Designing a minibinder against an archaeal ChsH2 zinc ribbon protein

How do you cover a patch of β-sheet where greasy side chains lie right beside charged ones? A binder has to bury the first kind without stranding the second, while holding its own shape. That is the problem posed by this target, a ChsH2 rubredoxin-like zinc ribbon domain-containing protein from a Nitrososphaerota archaeon. All structures and outcomes here are computed predictions, untested by experiment.

Target sequence (possibly one domain of the protein): MKEFLDFLRKGKFRVPTCNNCNAKIWPPSNICKECFSREIRMSKLDPEGQLIEFSESFIDKNKNLGLVEISGIRVIGIINDGNVNQGSIVKLSKCGLDINNSPYYEFTPT

Starting 85-residue minibinder: QLRAKVTKVSNKRFSAKLKLLKGQILKVEILATDDELADRPIHALVPLINKDGGIQTFELEGKERIITVKPNAKEVDVWVTVEIQ

Backbone model:
Amino acid sequence: MKEFLDFLRKGKFRVPTCNNCNAKIWPPSNICKECFSREIRMSKLDPEGQLIEFSESFIDKNKNLGLVEISGIRVIGIINDGNVNQGSIVKLSKCGLDINNSPYYEFTPT
Amino acid sequence: QLRAKVTKVSNKRFSAKLKLLKGQILKVEILATDDELADRPIHALVPLINKDGGIQTFELEGKERIITVKPNAKEVDVWVTVEIQ
């Protein structure tokens, strides 16, 4: 979904949201799975989320990955720093596109 | 080749480390060991996370249990999540 990626390139996380039924659309798509509307808006993210699960990365043991529930969606990203537990409150601290145009998301414990 | 094992109706997560050369093909198969899941429609997400945190996300829906993907990085973490619909 180009509009979502355009915001990410600017370091902004927008949540695709159906204009017809207000469902959050994740992963980003141009069609709502609930009502099949193609009228999708980019709503602001509430940056505070809750860590549902976390895991040490197998390919870089100095990094933790987390599944974060945030703004009604579940996002996997890097957990920056600190001791965290399941249920910890985290905040989206950085997002964007890497050199291969792949999204990345970083969360910081609060 | 990774196999995702899902038991009982709940979201399950696993992580797998694969050391792949760029351009290689990865087959992900979700295996149901619980009769309650075997024929149920699902929504599964398969993010591949490179060492810099970049994510390629692939998706399975309905009764699909196998997806073949080509990672854009040499090494990726794979984190499968499954939701029963």
């Amino acid at each position: 979904m180009k509009e979502f990626l355009d915001f990410l390139r600017k370091g902004k996380f927008r949540v695709p949201t159906c204009n017809n039924c207000n469902a959050k659309i994740w992963p980003p798509s141009n069609i709502c799975k609930e009502c099949f509307s193609r009228e999708i808006r980019m709503s602001k993210l509430d940056p505070e989320g809750q860590l549902i699960e976390f895991s040490e990365s197998f390919i870089d043991k100095n990094k933790n990955l987390g599944l974060v529930e945030i703004s009604g969606i579940r996002v996997i990203g890097i957990i920056n720093d600190g001791n965290v537990n399941q249920g910890s409150i985290v905040k989206l601290s950085k997002c964007g596109l890497d050199i291969n145009n792949s999204p990345y998301y970083e969360f910081t414990p609060t | 080749q990774l196999r995702a094992k899902v038991t009982k109706v709940s979201n399950k997560r696993f992580s797998a480390k694969l050391k792949l050369l760029k351009g290689q093909i990865l087959k992900v198969e979700i295996l149901a060991t619980d009769d309650e899941l075997a024929d149920r429609p699902i929504h599964a997400l398969v993010p591949l996370i490179n060492k810099d945190g970049g994510i390629q996300t692939f998706e399975l829906e309905g009764k699909e249990r196998i997806i073949t993907v080509k990672p854009n990085a040499k090494e990726v973490d794979v984190w499968v999540t499954v939701e029963i619909q």

Each design makes one substitution in the binder and is compared with the baseline, meaning the best design up to that point.

1. Q24G replaces Gln24, a binder loop residue with no stable contact to the target. Predicted binding drops sharply, and the variant cannot be placed on the target with confidence. Contacts do not explain this. Glycine may loosen a loop that the binder needs to keep its shape.

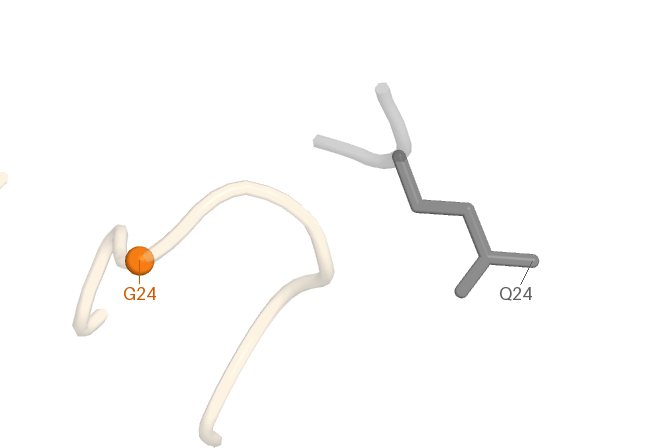
Overlay of Q24G, with no target residue near enough to draw; close-ups show the old side chain in gray, the new one in orange and target residues in blue. These views use one predicted model apiece and draw its polar contacts as dashes; a bond that most other predictions lack is treated as absent in the text.

2. S15Q lengthens Ser15, on the binder's strand 3, which has no consistent partner on the target in this baseline. No real effect on affinity is expected. Gln15 hydrogen-bonds to the target's Glu53, but an exposed bond may be worth little more than the bonds to water it replaces. The serine stays.

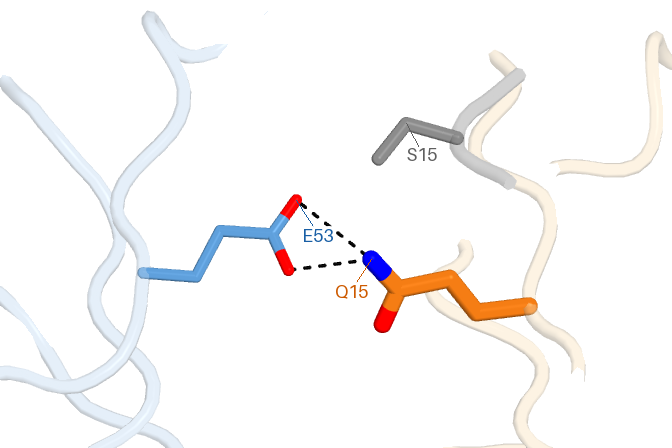
Overlay of S15Q beside the target's Glu53.

3. S15R puts a long, positive side chain in place of the same unengaged serine. It makes predicted binding essentially no different. Arg15 only grazes the target's Ser55, and the binder's Glu59 loses contact with the target's Pro27. The position appears to have room for a large polar residue without rewarding it.

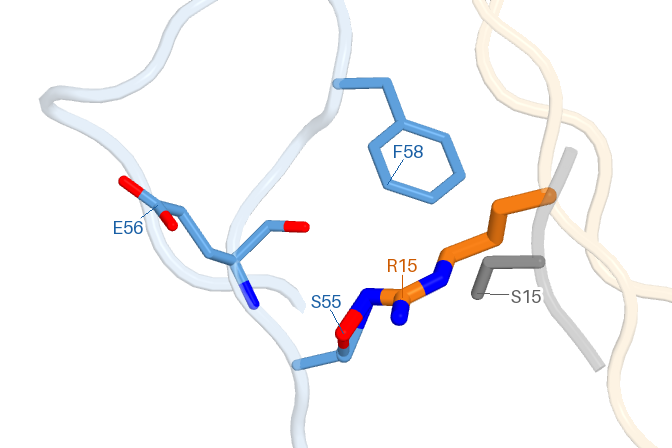
S15R with the target's Ser55, Glu56 and Phe58.

4. L20P changes Leu20, a binder loop residue that makes no lasting contact with the target. Predicted binding rises, and this design becomes the baseline. Pro20 rests against the target's Phe58 and Ile59, and the binder's Asp77 gains a hydrogen bond to the backbone of that Ile59. Other contacts shift, including loss of the salt bridge from the binder's Glu61 to the target's Lys33. Proline plausibly stiffens the loop while offering a nonpolar ring to a hydrophobic patch.

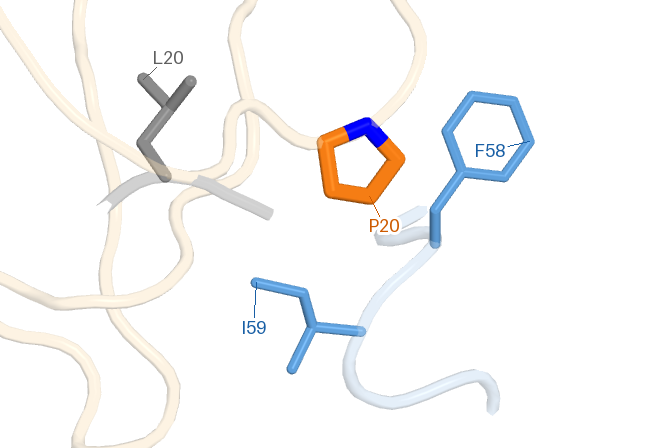
Overlay of L20P with the target's Phe58 and Ile59.

5. I66T swaps Ile66, on the binder's strand 7 and without a steady target contact, for a smaller, polar residue. The predicted effect on affinity is strongly detrimental, and no reliable bound arrangement emerges. With no direct contact to lose, one possibility is that the isoleucine supports the binder's own hydrophobic packing.

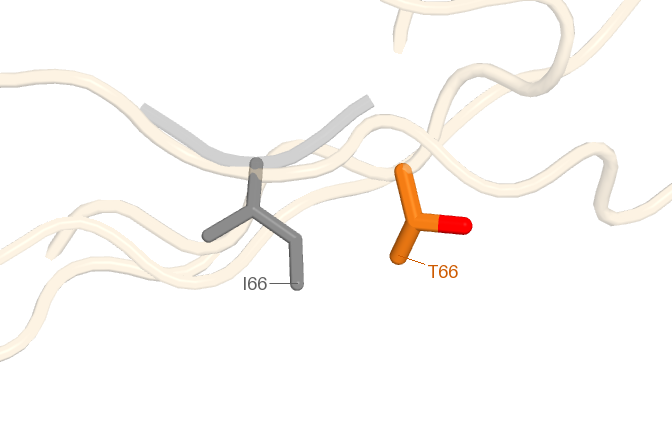
Overlay of I66T, with no target residue within drawing range.

6. N50D puts a charge on Asn50, which hydrogen-bonds from the binder's strand 5 to the target's Asp98. It makes modelled binding weaker. Asp50 cannot donate that bond and sets one negative charge beside another, which is the likely cause. The binder's Lys17 picks up a salt bridge to the target's Glu53, apparently without making up the loss.

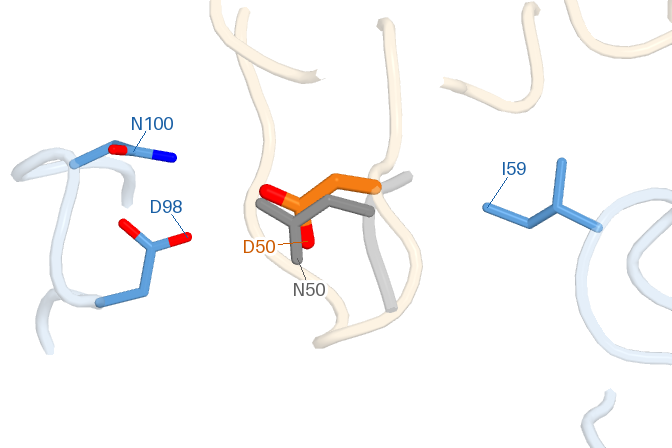
N50D with the target's Ile59, Asp98 and Asn100.

7. W79F shrinks Trp79, on the binder's strand 8, which spreads across the target's Glu53, Phe54, Ser55, Leu65, Gly66, Leu67 and Ile76. Predicted binding drops. Of those, Phe79 reaches only Ser55 and Ile76. Being aromatic is evidently not enough, and the broad indole is probably needed to cover this stretch of sheet.

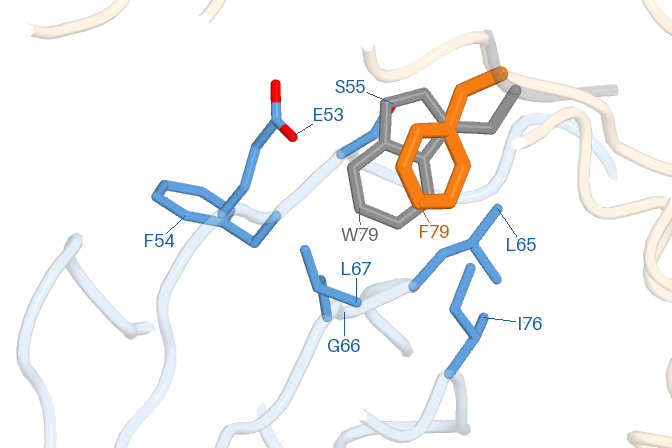
W79F with the target's Glu53, Phe54, Ser55, Leu65, Gly66, Leu67 and Ile76.

8. E75D removes one methylene from Glu75, a binder loop residue lying against the target's Ile59. The expected effect on affinity is severely detrimental, and the binder no longer docks convincingly. The charge is unchanged, so the longer aliphatic stem may be what suits the isoleucine. So large a loss could also involve the loop's conformation.

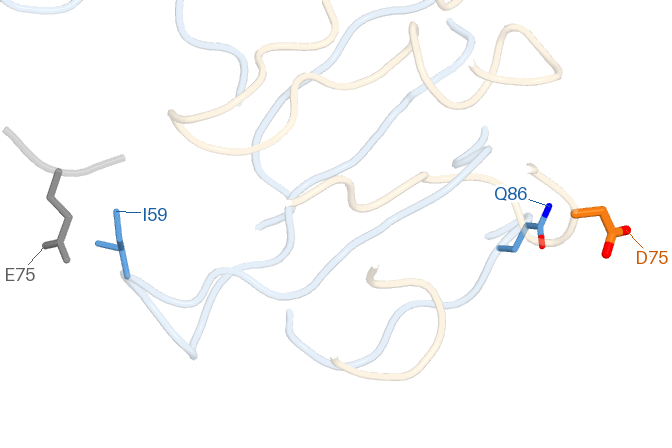
Overlay of E75D with the target's Ile59 and Gln86.

9. S15A removes the hydroxyl from the binder's Ser15, which in the current baseline hydrogen-bonds to the target's Glu53. It makes predicted binding weaker. Ala15 hardly reaches Glu53. The binder's Thr81 also loses its hydrogen bond to that glutamate, and the binder's Glu83 its salt bridge to the target's Arg74. Since glutamine and arginine are tolerated on the earlier baseline, the preference may be for a polar side chain in general.

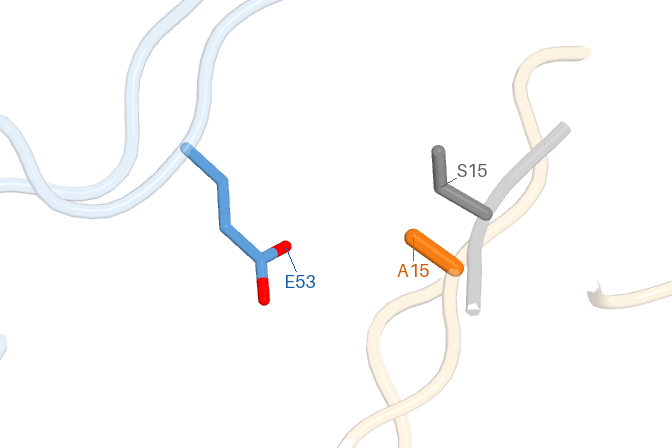
S15A next to the target's Glu53.

10. T81R replaces Thr81, on the binder's strand 8, which also hydrogen-bonds to the target's Glu53. Computed binding drops. Arg81 does form a salt bridge with Glu53, but the binder's Val9 pulls away from that residue and the binder's Leu45 from the target's Ile76. Despite new contacts elsewhere, fitting in the long side chain seems to cost more than the charge pair returns.

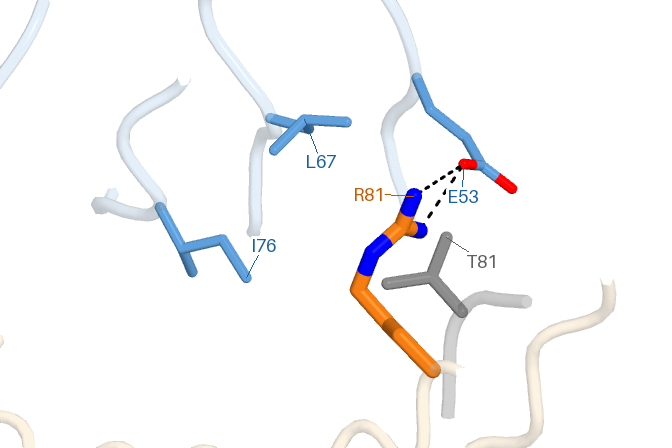
T81R with the target's Glu53, Leu67 and Ile76.

11. P47E changes Pro47, which sits in the binder's strand 5 and leans on the target's Ile76. The predicted effect on affinity is beneficial, and the substitution joins L20P in the baseline. Glu47 still touches Ile76. Nearby, the binder's Ile49 gains contact with Ile76, while its Leu45 moves from there to the target's Pro27. Glu47 makes no salt bridge, so the gain may come from removing proline, which lacks a backbone NH and fits poorly in a strand.

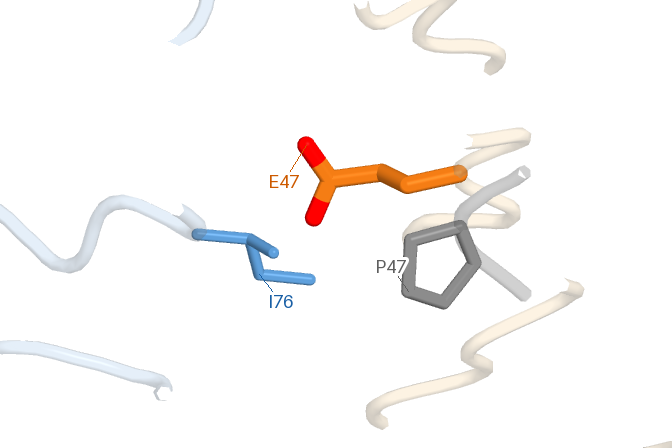
P47E against the target's Ile76.

12. V9Y enlarges Val9, on the binder's strand 2, which touches the target's Glu53. It leaves predicted binding about where it is. Tyr9 finds no stable partner on the target, suggesting that the valine's contact is peripheral. The baseline keeps valine.

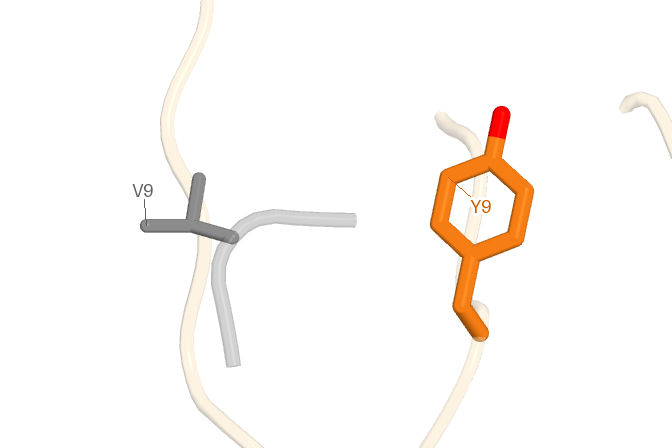
Overlay of V9Y, with no target residue close enough to show.

13. I55W enlarges Ile55, on the binder's strand 6, which nestles against the target's Ile76 and Tyr105 and forms a backbone hydrogen bond with its Pro103. Predicted binding drops steeply. Trp55 keeps that bond, adds one to the backbone of Ile76, and touches the target's Ile76, Gly77, Pro103 and Tyr104, though no longer Tyr105. The richer contacts do not explain the loss, but the indole may be too bulky to sit here without strain.

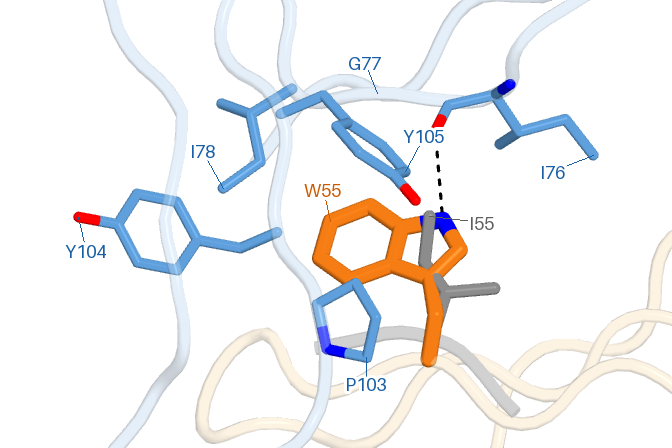
I55W with the target's Ile76, Gly77, Ile78, Pro103, Tyr104 and Tyr105.

14. V9K puts a positive charge on the binder's Val9, which touches the target's Glu53. No appreciable effect on affinity is expected. Lys9 forms no salt bridge or other lasting contact, and the binder's Ile55 and Thr57 lose contact with the target's Ile76 and Pro27, respectively. As with tyrosine, the position seems to matter little.

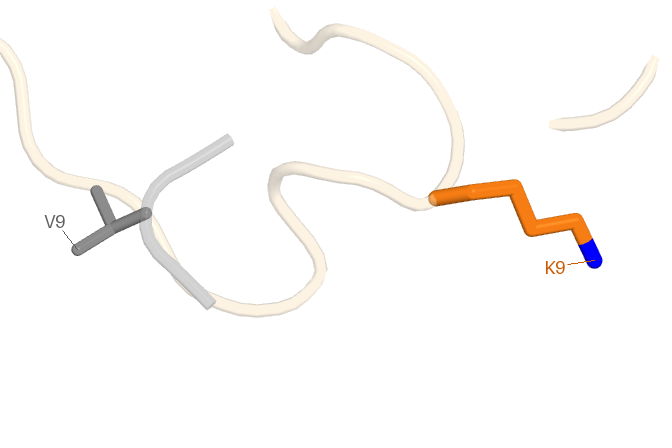
Overlay of V9K, with no target residue near enough to draw.

15. K17N replaces Lys17, on the binder's strand 3, which now forms a salt bridge with the target's Glu53 and touches its Ser55. It makes modelled binding much the same. Asn17 rests on the target's Phe58 instead, and the binder's Glu47 loses contact with the target's Ile76. The salt bridge appears dispensable, perhaps because other binder residues already attend to Glu53. Lysine stays.

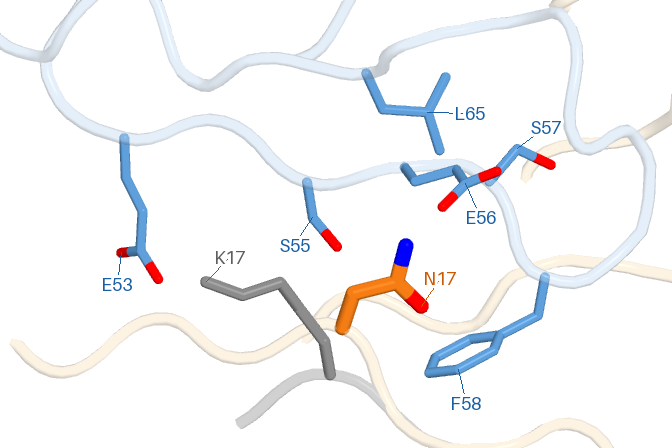
K17N with the target's Glu53, Ser55, Phe58 and neighbouring residues.

16. D52K reverses the charge of Asp52, a binder loop residue that just brushes the target's Lys63, Ile78 and Tyr104. Predicted binding stays level. Lys52 brushes the same residues, so this side chain is probably too exposed to solvent for its charge to matter. The baseline is unchanged.

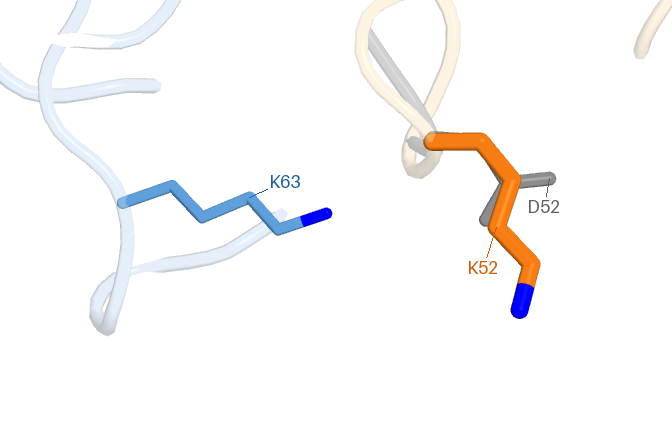
D52K near the target's Lys63.

17. I49N puts an amide in place of Ile49, which reaches from the binder's strand 5 to the target's Leu65 and Ile76. The predicted effect on affinity is heavily detrimental. Asn49 keeps only Leu65. The binder's Asn50 and Lys51 lose their hydrogen bonds to the target's Asp98 and Lys63, respectively, and its Ile55 leaves Ile76. A polar group on this greasy patch likely unseats the surrounding segment.

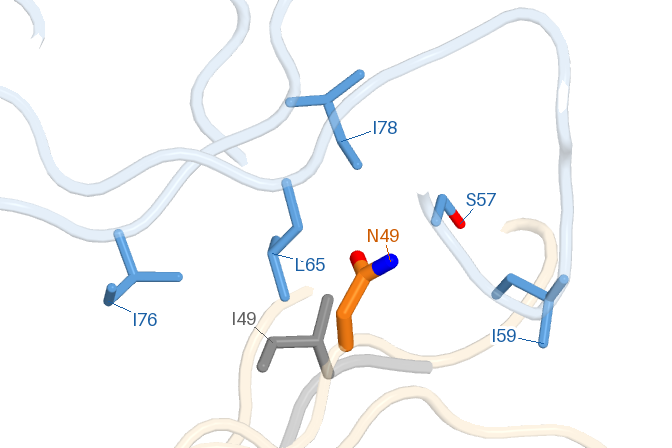
I49N with the target's Ser57, Ile59, Leu65, Ile76 and Ile78.

18. E75P puts a rigid ring in place of the binder's Glu75, which lies on the target's Ile59. It makes predicted binding weaker, though less drastically than E75D. Pro75 has no steady target contact, and the binder's Ile49 and Asp77 lose packing against the target's Ile76 and Ser57, respectively. Both replacements fit the idea that this position needs glutamate's reach or the loop shape it allows.

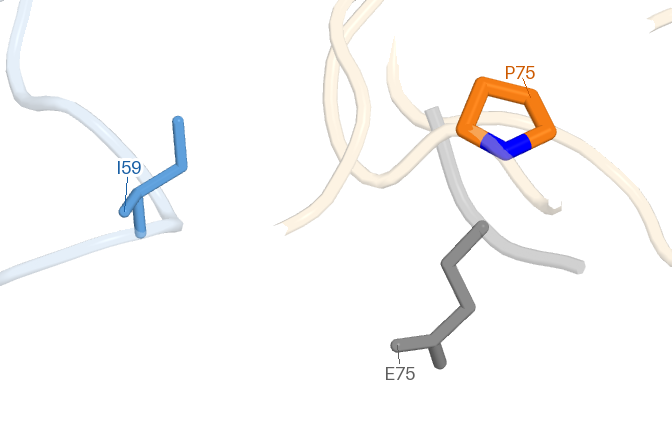
E75P beside the target's Ile59.

19. K22P changes Lys22, a binder loop residue with no persistent target contact. Predicted binding rises, and the substitution is kept. Pro22 does not engage the target either, but the binder's nearby Lys19 gains contact with the target's Ile59. The effect is presumably indirect, with proline holding the loop in a useful shape.

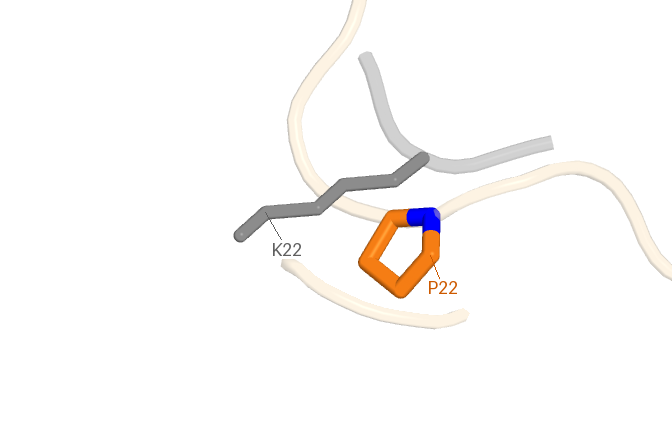
K22P, with no target residue within drawing range.

The best design overall is L20P+K22P+P47E, which is predicted to bind far better than the start and has a confidently modelled interface.

Final sequence: QLRAKVTKVSNKRFSAKLKPLPGQILKVEILATDDELADRPIHALVELINKDGGIQTFELEGKERIITVKPNAKEVDVWVTVEIQ

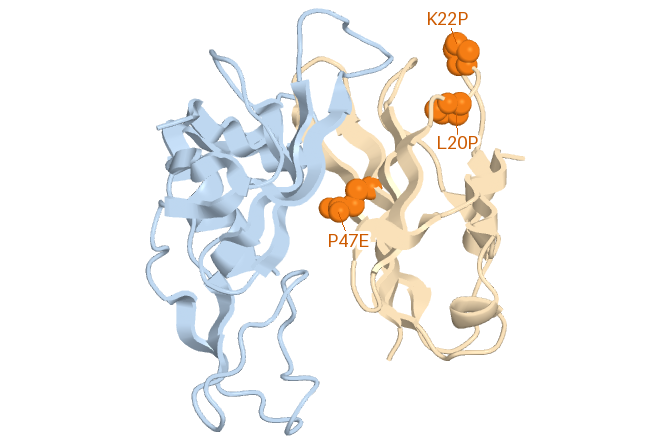
The whole final complex, with the target in pale blue, the binder in pale orange and the side chains that differ from the start as orange spheres.

So what does this target want? The predictions favor well-fitted hydrophobic cover over its Leu65, Leu67 and Ile76. On the binder, that means a broad tryptophan at 79 and isoleucines at 49 and 55. Shrinking the first, making the second polar or enlarging the third all weaken predicted binding.

Around that centre, they favor a neutral hydrogen-bond donor at binder position 50 for the target's Asp98, polar residues such as Ser15 and Thr81 facing its Glu53, and full-length Glu75 against its Ile59. The binder's Asp77 hydrogen-bonds to the target's Ser57 and the backbone of Phe58, though no substitution tests its importance. Binder positions 9, 17 and 52 tolerate the changes tried.

The predicted gains all seem to involve the binder's backbone, with proline favored at loop positions 20 and 22 and disfavored in the strand at 47. Proline does not suit every loop, as position 75 shows. The predictions also argue against an acid facing the target's Asp98, against adding bulk just to make another contact or salt bridge, and against assuming that residues without target contacts, such as the binder's Gln24 and Ile66, are free to change.